The starting design was a nanobody (VHH) against a glyoxalase/fosfomycin resistance/dioxygenase domain-containing protein from Mycobacteriales. All structures and binding effects described here were computed; none were measured.

Target sequence: MTISAMARKTQVSQATGGGHLTPVTPSRHAPTMQISYLVLYVTDPEASAAWYTDALGLRFTEEQHGVNGPVHYSTALGGGTVLELFSAGDDHPVTRTRIGLVVPDPFGVRPAPTLITDPDGNRIEVTARAASA

Starting nanobody: QVQLQESGGGLVQAGGSLRLSCAASRSLSQFYSLNWYRQPPGMQRELVATIRIAGITAYADSVKGRFTISRDRARNTVYLQMNSLKPEDTGVYYCNALELDWETGIFTEYWGQGTQVTVSS

Computed backbone of the complex, before any changes:
């Protein structure tokens, strides 16, 4: 709780009796709004899981919540986001959206962004970037 | 554990063609990229071609227009089609795969044993 830089010093409180509290510049990031999961409603979750595996190298887990719950597939993306594939139906029409993904560029070739289309017409734009040092 | 086994090397005259194959012991869908390297006699191993997720390909300048990387997911096999071969293409060709753990960002690299390609004039 020590003031460290002149530019960051503000007034110090005068609670000040026996102890000083210095203003602390937060050094850790605070949580912000993040996507924790994204659901796509698809015509065939097993076929879509296979497609995303083949196209993007993802690894899906088959899940079912409860004995009679819908079978669905989920995978973790980097950064903590979970992608989920559920069967579309009367209550949830087929998802048609666009998703941008950043992936590694381990060979440094800097390819142009690549657009691929999933079995239900979702557009996936893949941009390769070098890992930061 | 992953095993990669190359085949299709041999002796060929300049101007000829060869197709190299690399059979993988796991589904090709589990890899971020599948790659061909070569090691010319007395030289360092060099990247020749890569095929990555989303179908992204790249080639060394020395082989562009002559070599084509491809894969057959049903057979768990990666190919290198080599056309218009030159004596400079002589070397040991290695199959290589990169596996990416999306959670950690760590790559794991796997190598085949290599197959000899010799191009005579």
């Amino acid at each position: 709780m020590t003031i460290s830089a002149m530019a960051r010093k503000t007034q110090v409180s005068q609670a000040t009796g026996g102890g000083h509290l210095t203003p602390v510049t937060p050094s850790r990031h605070a949580p912000t709004m993040q996507i924790s999961y994204l659901v796509l409603y698809v015509t065939d979750p097993e076929a879509s899981a296979a497609w995303y595996t083949d196209a993007l190298g993802l690894r899906f887990t088959e899940e079912q919540h409860g004995v009679n719950g819908p079978v669905h597939y989920s995978t973790a993306l980097g950064g903590g986001t979970v992608l989920e594939l559920f069967s579309a139906g009367d209550d949830h029409p087929v998802t048609r959206t666009r998703i941008g993904l950043v992936v590694p560029d381990p060979f440094g070739v800097r390819p142009a962004p690549t657009l691929i289309t999933d079995p239900d017409g979702n557009r996936i734009e893949v941009t390769a970037r070098a890992a930061s040092a | 554990q992953v095993q990669l086994q190359e085949s299709g090397g041999g002796l060929v005259q300049a101007g000829g063609s060869l197709r190299l194959s690399c059979a993988a012991s796991r589904s090709l869908s589990q890899f971020y990229s599948l790659n061909w390297y070569r090691q010319p006699p007395g030289m360092q191993r060099e990247l020749v071609a890569t095929i990555r997720i989303a179908g992204i390909t790249a080639y060394a300048d020395s082989v562009k227009g002559r070599f084509t990387i491809s894969r057959d997911r049903a057979r768990n096999t990666v190919y290198l089609q080599m056309n218009s071969l030159k004596p400079e293409d002589t070397g040991v060709y290695y199959c290589n795969a990169l596996e990416l753990d999306w959670e950690t960002g760590i790559f794991t690299e796997y190598w085949g044993q290599g197959t000899q390609v010799t191009v005579s004039s």

Residues are numbered sequentially along each chain, not by an antibody scheme. The nanobody sat against two stretches of the target. On the first, target Val103 to Pro111, binder Tyr32 and the CDR3 residues Leu98, Leu100, Trp102 and Phe107 gathered around target Pro104 and Pro106. The target's own Phe107 lay against binder Asn35, Leu47, Thr50, Arg52 and Leu98. On the second, target Thr53 to Arg59, binder Ser29, Ile53, Ala54 and Arg73 met the helical part, while binder Glu99 paired with target Arg59.

Each mutant was made from the best design so far, the incumbent, and compared with it.

## Mutant 1

With Y32E + L98I, the modelled complex seemed far more loosely bound, and the starting design stayed. Binder Tyr32 had rested on target Val103, Pro104 and Pro106 and hydrogen-bonded to the Pro104 backbone, while binder Leu98 had touched target Pro106 and Phe107. The mutant could not be placed reliably. Burying a carboxylate against nonpolar rings was a plausible cost, but neither mutation was isolated.

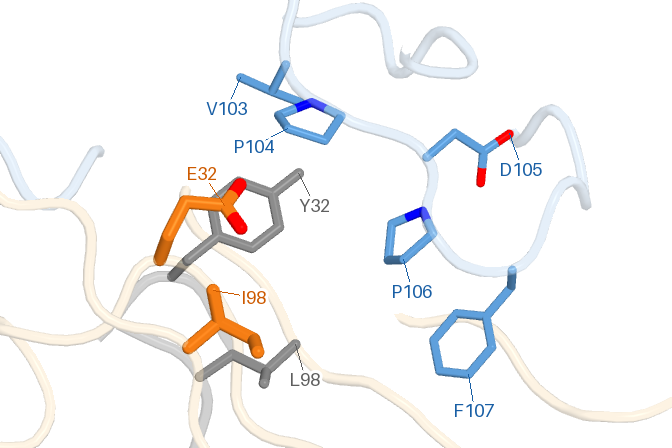
Y32E + L98I beside target Val103 to Phe107, with old side chains gray, new ones orange and target residues blue. Here and below, any dashes link polar atoms that lie close in one sampled model; only those that persist from model to model count as bonds in the text.

## Mutant 2

The I53L + L100T variant was predicted to bind worse and was dropped. Binder Leu53 kept target Leu56 but no longer reached Val103. Binder Thr100 gave up packing on target Pro104 and made a backbone hydrogen bond to target Arg59. Target Asp54 gained a salt bridge with binder Arg73 and lost its hydrogen bond with binder Ser29. Both mutations thinned the nonpolar packing, so either could have been responsible.

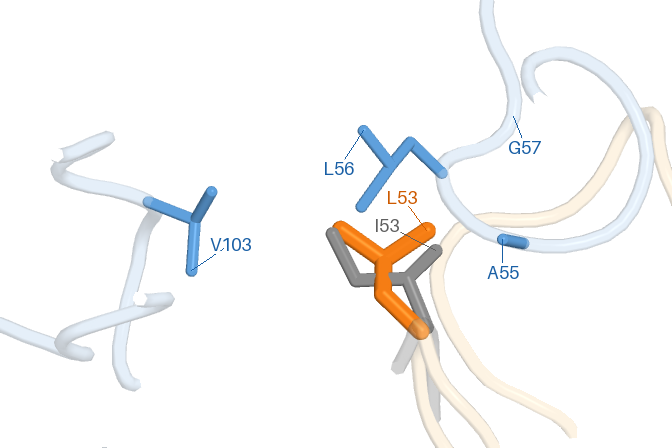
I53L beside target Leu56 and Val103.

## Mutant 3

With T50W + W102I, the binder appeared in the prediction to hold the target far less tightly, and the pair was discarded. Binder Thr50 had touched target Phe107, and binder Trp102 had spanned target Leu58, Val103 and Pro104. No trustworthy pose emerged, leaving crowding at the first site and lost coverage at the second as guesses.

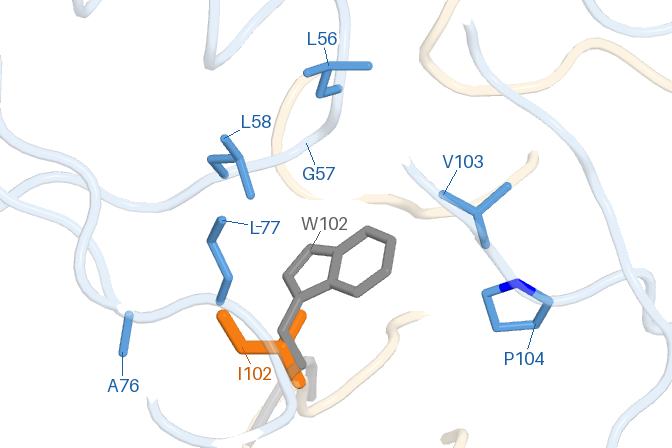
W102I, laid onto the earlier design's pose, near target Leu58, Leu77, Val103 and Pro104.

## Mutant 4

The A58V + E99D substitutions were roughly neutral for predicted affinity and were not kept. Binder Val58 touched target Val109 as alanine had, and the shorter Asp99 still formed the salt bridge with target Arg59. That arginine also gained a backbone hydrogen bond from binder Gln30 and was no longer near the like charge of binder Arg26, without evident benefit.

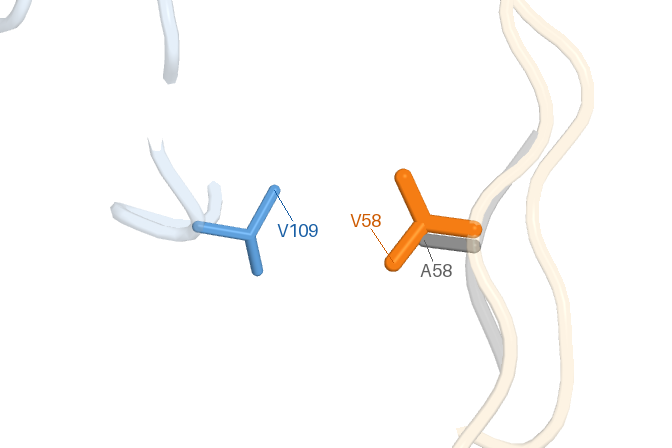
A58V beside target Val109.

## Mutant 5

Given N35Y + F107M, binding was expected to be greatly diminished, so the incumbent stood. Binder Asn35 had lain against target Phe107, and binder Phe107 against target Pro104 and Pro106. The mutant's placement was too uncertain to read contacts from. Tyrosine may have been too bulky, or methionine a poor substitute for a flat ring.

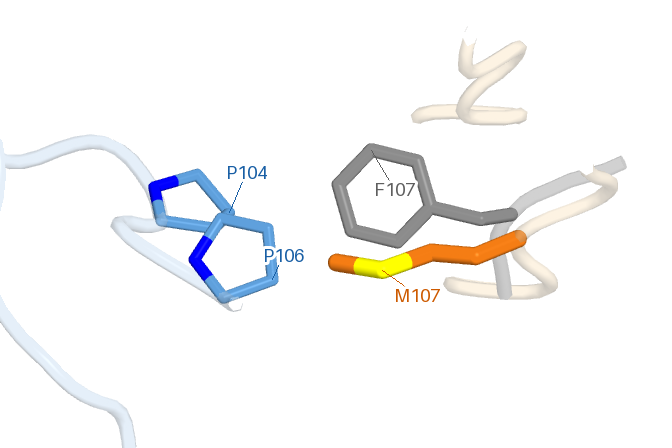
F107M beside target Pro104 and Pro106.

## Mutant 6

With S29A + L98N, the computed complex seemed more loosely bound, and neither mutation was retained. Lacking the hydroxyl, binder Ala29 lost the hydrogen bond to target Asp54 and only grazed that region. Binder Asn98 left target Pro106 and just brushed target Phe107, which also lost contact with binder Thr50. A new salt bridge from binder Arg73 to target Asp54 apparently could not compensate.

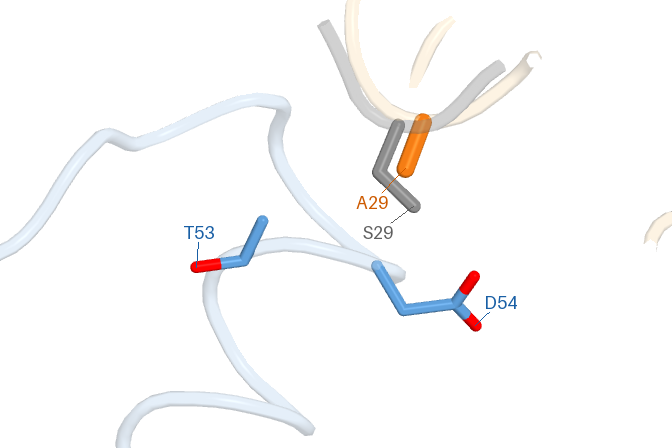
S29A beside target Thr53 and Asp54.

## Mutant 7

The T57I + F107W variant was a keeper: predicted to bind better, it became the incumbent. Binder position 57 had no lasting contact with the target before or after. Binder Trp107 lay on target Pro104 and Pro106 as phenylalanine had, and binder Arg26 was no longer close to target Arg59. The broader ring may have covered the prolines better, though an indirect contribution from T57I could not be excluded.

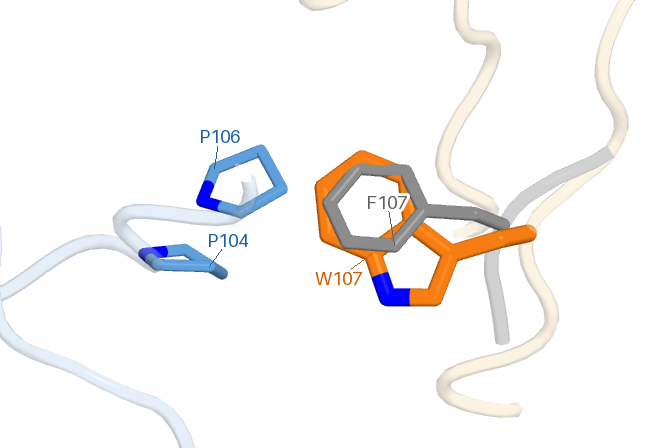
F107W beside target Pro104 and Pro106.

## Mutant 8

With L98A, the modelled binder appeared to hold the target about as tightly, and the incumbent was unchanged. Alanine gave up the leucine's packing on target Pro106 and Phe107, and binder Thr50 also lost that phenylalanine. Elsewhere, binder Ser29 settled against target Asp54, and binder Arg26 again approached target Arg59. The leucine's contacts seemed dispensable.

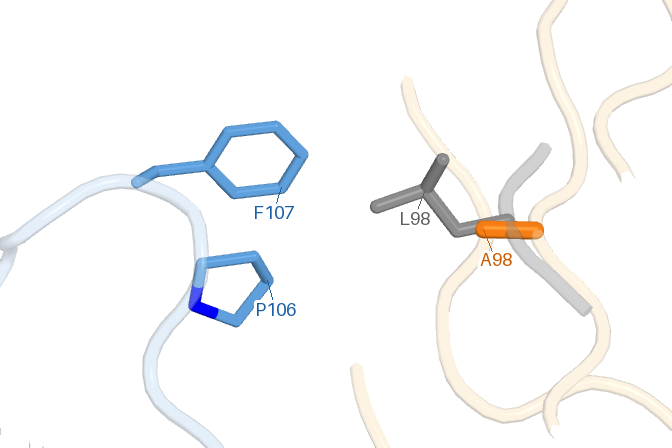
L98A beside target Pro106 and Phe107.

## Mutant 9

The N35F + I53Y substitutions sharply reduced predicted affinity and were rejected. Binder Asn35 had touched target Phe107, and binder Ile53 had fitted against target Leu56 and Val103. No dependable pose was found. Each mutation put a ring where a smaller side chain already met the target, so crowding at either site was plausible.

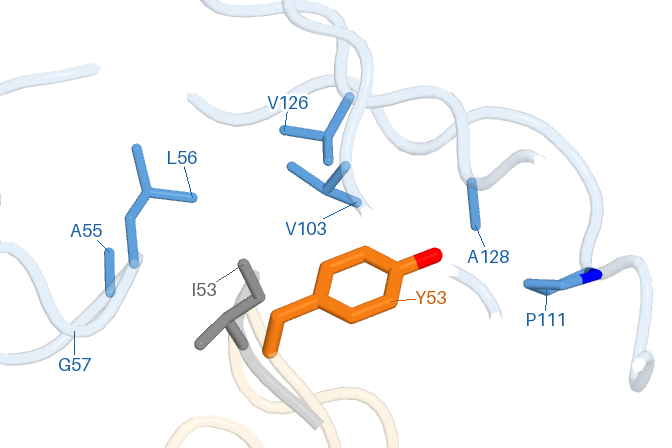
I53Y among target Leu56, Val103, Pro111 and Val126.

## Mutant 10

Given L100Y, binding was expected to be essentially unaltered, and leucine stayed. Binder Tyr100 rested on target Pro104 just as leucine had, and binder Ser29 added packing on target Asp54. The larger side chain found no new partner, which may explain why it brought no advantage.

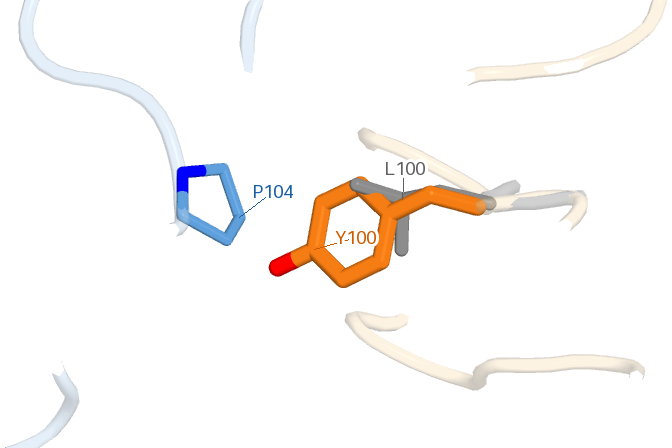
L100Y beside target Pro104.

## Mutant 11

With A54V + W107V, the predicted complex seemed much more loosely bound, and the pair was set aside. Binder Val54 preserved the backbone hydrogen bond with target Ala55 and the packing on target Ile116 and Val126, adding Thr114. Binder Val107, however, fell away from target Pro104 and Pro106. Binder Trp102 gained a hydrogen bond to the target Leu56 backbone, while binder Ser29 lost its bond to target Asp54. Uncovering the prolines was the likelier cause, although it was not tested alone.

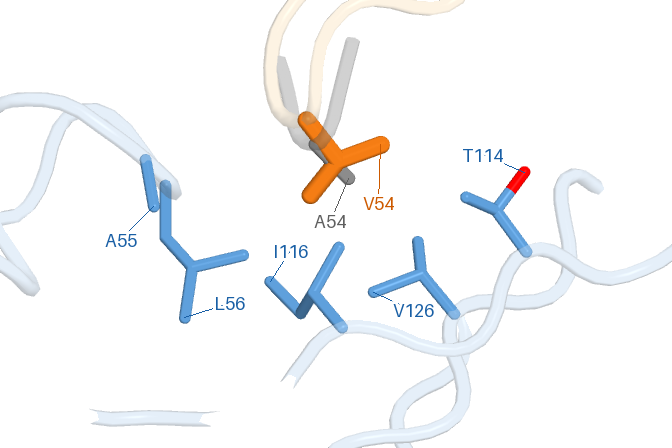
A54V among target Ala55, Thr114, Ile116 and Val126.

## Mutant 12

The Y32V variant was one to drop, with far worse predicted binding. Valine made no stable contact, forfeiting the tyrosine's packing on target Val103, Pro104 and Pro106 and its hydrogen bond to the Pro104 backbone. No other contacts changed, which pointed directly to binder Tyr32 and suggested that a short hydrophobic side chain could not do its job.

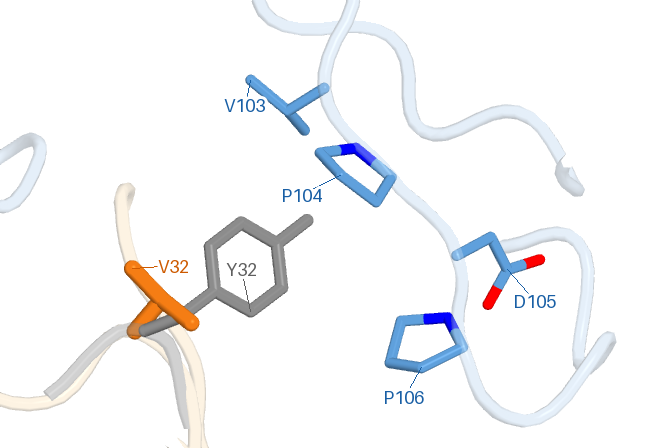
Y32V beside target Val103 to Pro106.

## Mutant 13

With Y32S, the binder was predicted to hold the target far less tightly, so tyrosine remained. Serine offered a hydroxyl but made no lasting contact, presumably because it was too short to reach the target Pro104 backbone. The losses also spread: binder Ser29 lost its hydrogen bond to target Asp54, and binder Trp102 came off target Leu58.

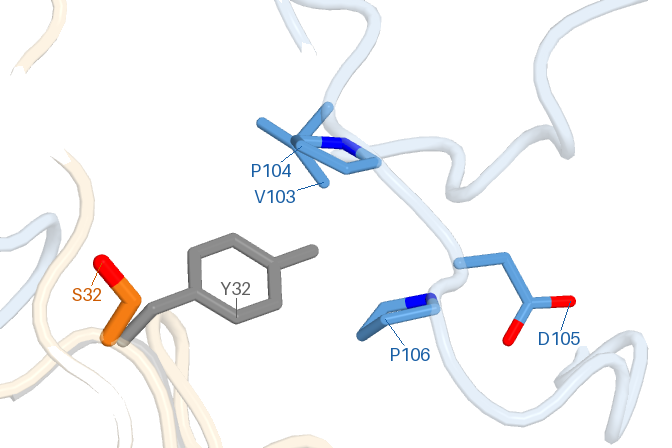
Y32S beside target Val103 to Pro106.

## Mutant 14

The R52L substitution enhanced predicted affinity and joined T57I + F107W in the incumbent. Binder Arg52 had formed a salt bridge with target Asp105, whereas leucine lay against target Pro106 and Phe107. Binder Trp102 gained target Leu77 and a hydrogen bond to the target Leu56 backbone. Binder Ser29 added packing on target Asp54, though binder Tyr32 lost target Val103. On this largely nonpolar loop, hydrophobic contact was probably worth more than a charge pair that had to shed water to form.

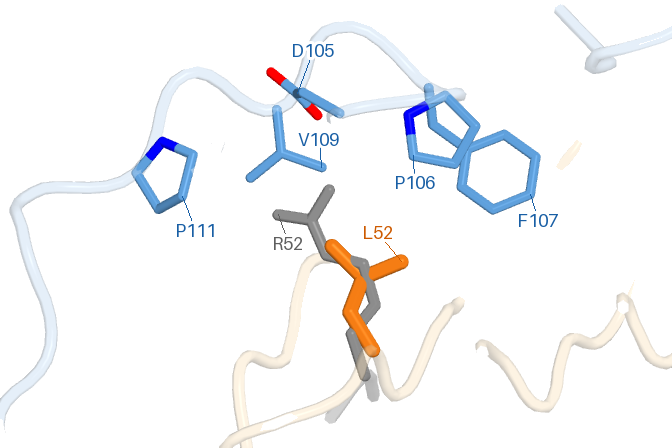
R52L beside target Asp105, Pro106 and Phe107.

## Mutant 15

Given L52M + L98A, binding was expected to improve, and this mutant became the incumbent. Binder Met52 reached target Val109 in place of Pro106 and Phe107. Binder Ala98 also left those residues and only skimmed target Ile3. Binder Gln30 gained target Thr53, but hydrogen bonds from binder Ser29 and Arg73 to target Asp54, and from binder Trp102 to target Leu56, disappeared. These contacts did not readily explain the gain. L98A alone had been neutral, but with Arg52 present, so the benefit could have come from either mutation or their combination.

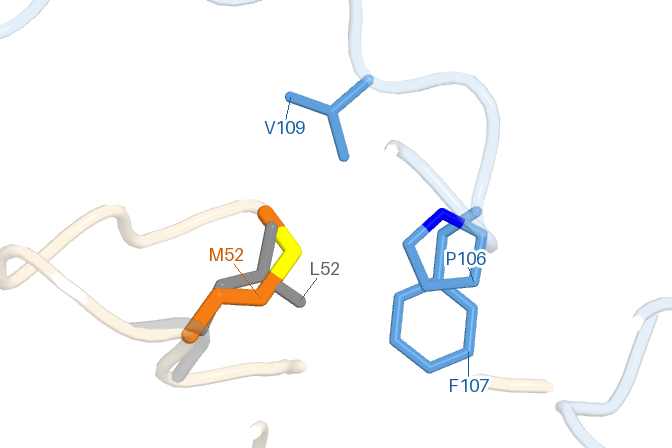
L52M beside target Pro106, Phe107 and Val109.

## Mutant 16

With I53Q + E109D, the modelled complex seemed far more loosely bound, and the incumbent held. Binder Gln53 stayed on target Leu56 and hydrogen-bonded to the backbone there and at Gly57, but lost target Val103. In the incumbent, binder Glu109 had touched target Ile3 and hydrogen-bonded to target Ser4; aspartate, a carbon shorter, held neither. Binder Trp107 also lost target Ile3, and binder Trp102 its bond to target Gly57. Lost nonpolar fit, lost reach or both could have been to blame.

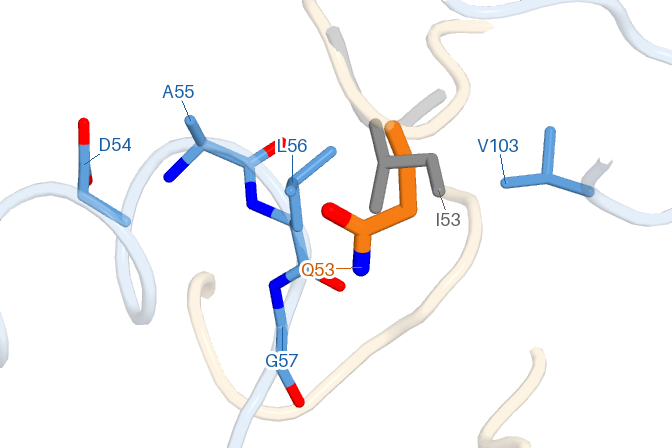
I53Q beside target Leu56, Gly57 and Val103.

## Mutant 17

The Y32Q + L100M variant was computed to bind far worse and was dropped. Binder Gln32 hydrogen-bonded to the target Gly57 backbone, abandoning the tyrosine's hold on target Pro104 and Pro106. Binder Met100 kept the leucine's contact with target Pro104, while binder Trp107 exchanged target Ile3 for Pro106. The earlier single mutations made loss of the tyrosine the likelier cause.

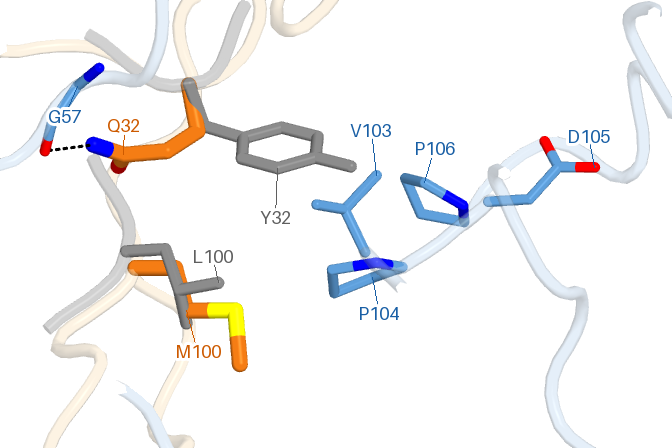
Y32Q + L100M near target Gly57, Pro104 and Pro106.

## The resulting design

The best design was mutant 15, carrying R52M + T57I + L98A + F107W. It was predicted to bind far better than the start, and its interface was modelled with confidence.

Final nanobody: QVQLQESGGGLVQAGGSLRLSCAASRSLSQFYSLNWYRQPPGMQRELVATIMIAGIIAYADSVKGRFTISRDRARNTVYLQMNSLKPEDTGVYYCNAAELDWETGIWTEYWGQGTQVTVSS

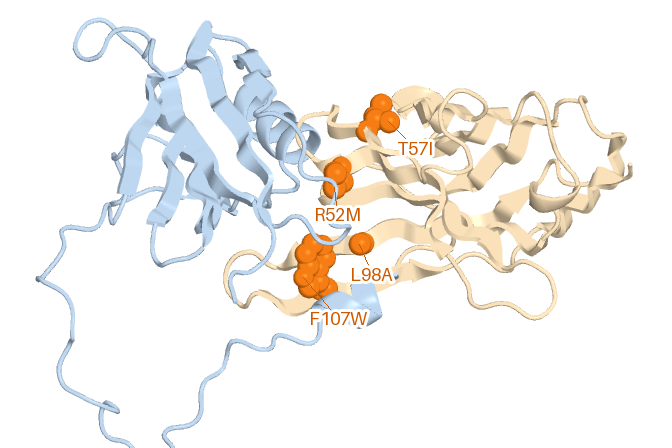
The whole final complex, with the target pale blue, the binder pale orange and side chains that differ from the start as orange spheres.

## What this target wants

The predictions favored aromatic cover around target Pro104 and Pro106. The clearest requirement was binder Tyr32, whose ring lay on the prolines while it hydrogen-bonded to the target backbone. Tryptophans at binder positions 102 and 107 also appeared valuable, although they were only changed alongside other mutations.

In CDR2, the predictions favored a nonpolar side chain at binder position 52, leucine or methionine, over arginine and its salt bridge. The best design also kept binder Ile53 against target Leu56 and Val103, the backbone bond between binder Ala54 and target Ala55, and binder Glu109 reaching target Ile3 and Ser4. Binder position 98 accepted leucine or alanine, and position 100 leucine or tyrosine.

The predictions argued against replacing binder Tyr32 and, less certainly because the mutations were paired, against rings at binder positions 35, 50 and 53, nonaromatic residues at 102 and 107, and a shorter acid at 109. New hydrogen bonds or salt bridges did not rescue predicted binding in the mutants that gave up packing at binder position 32 or 53.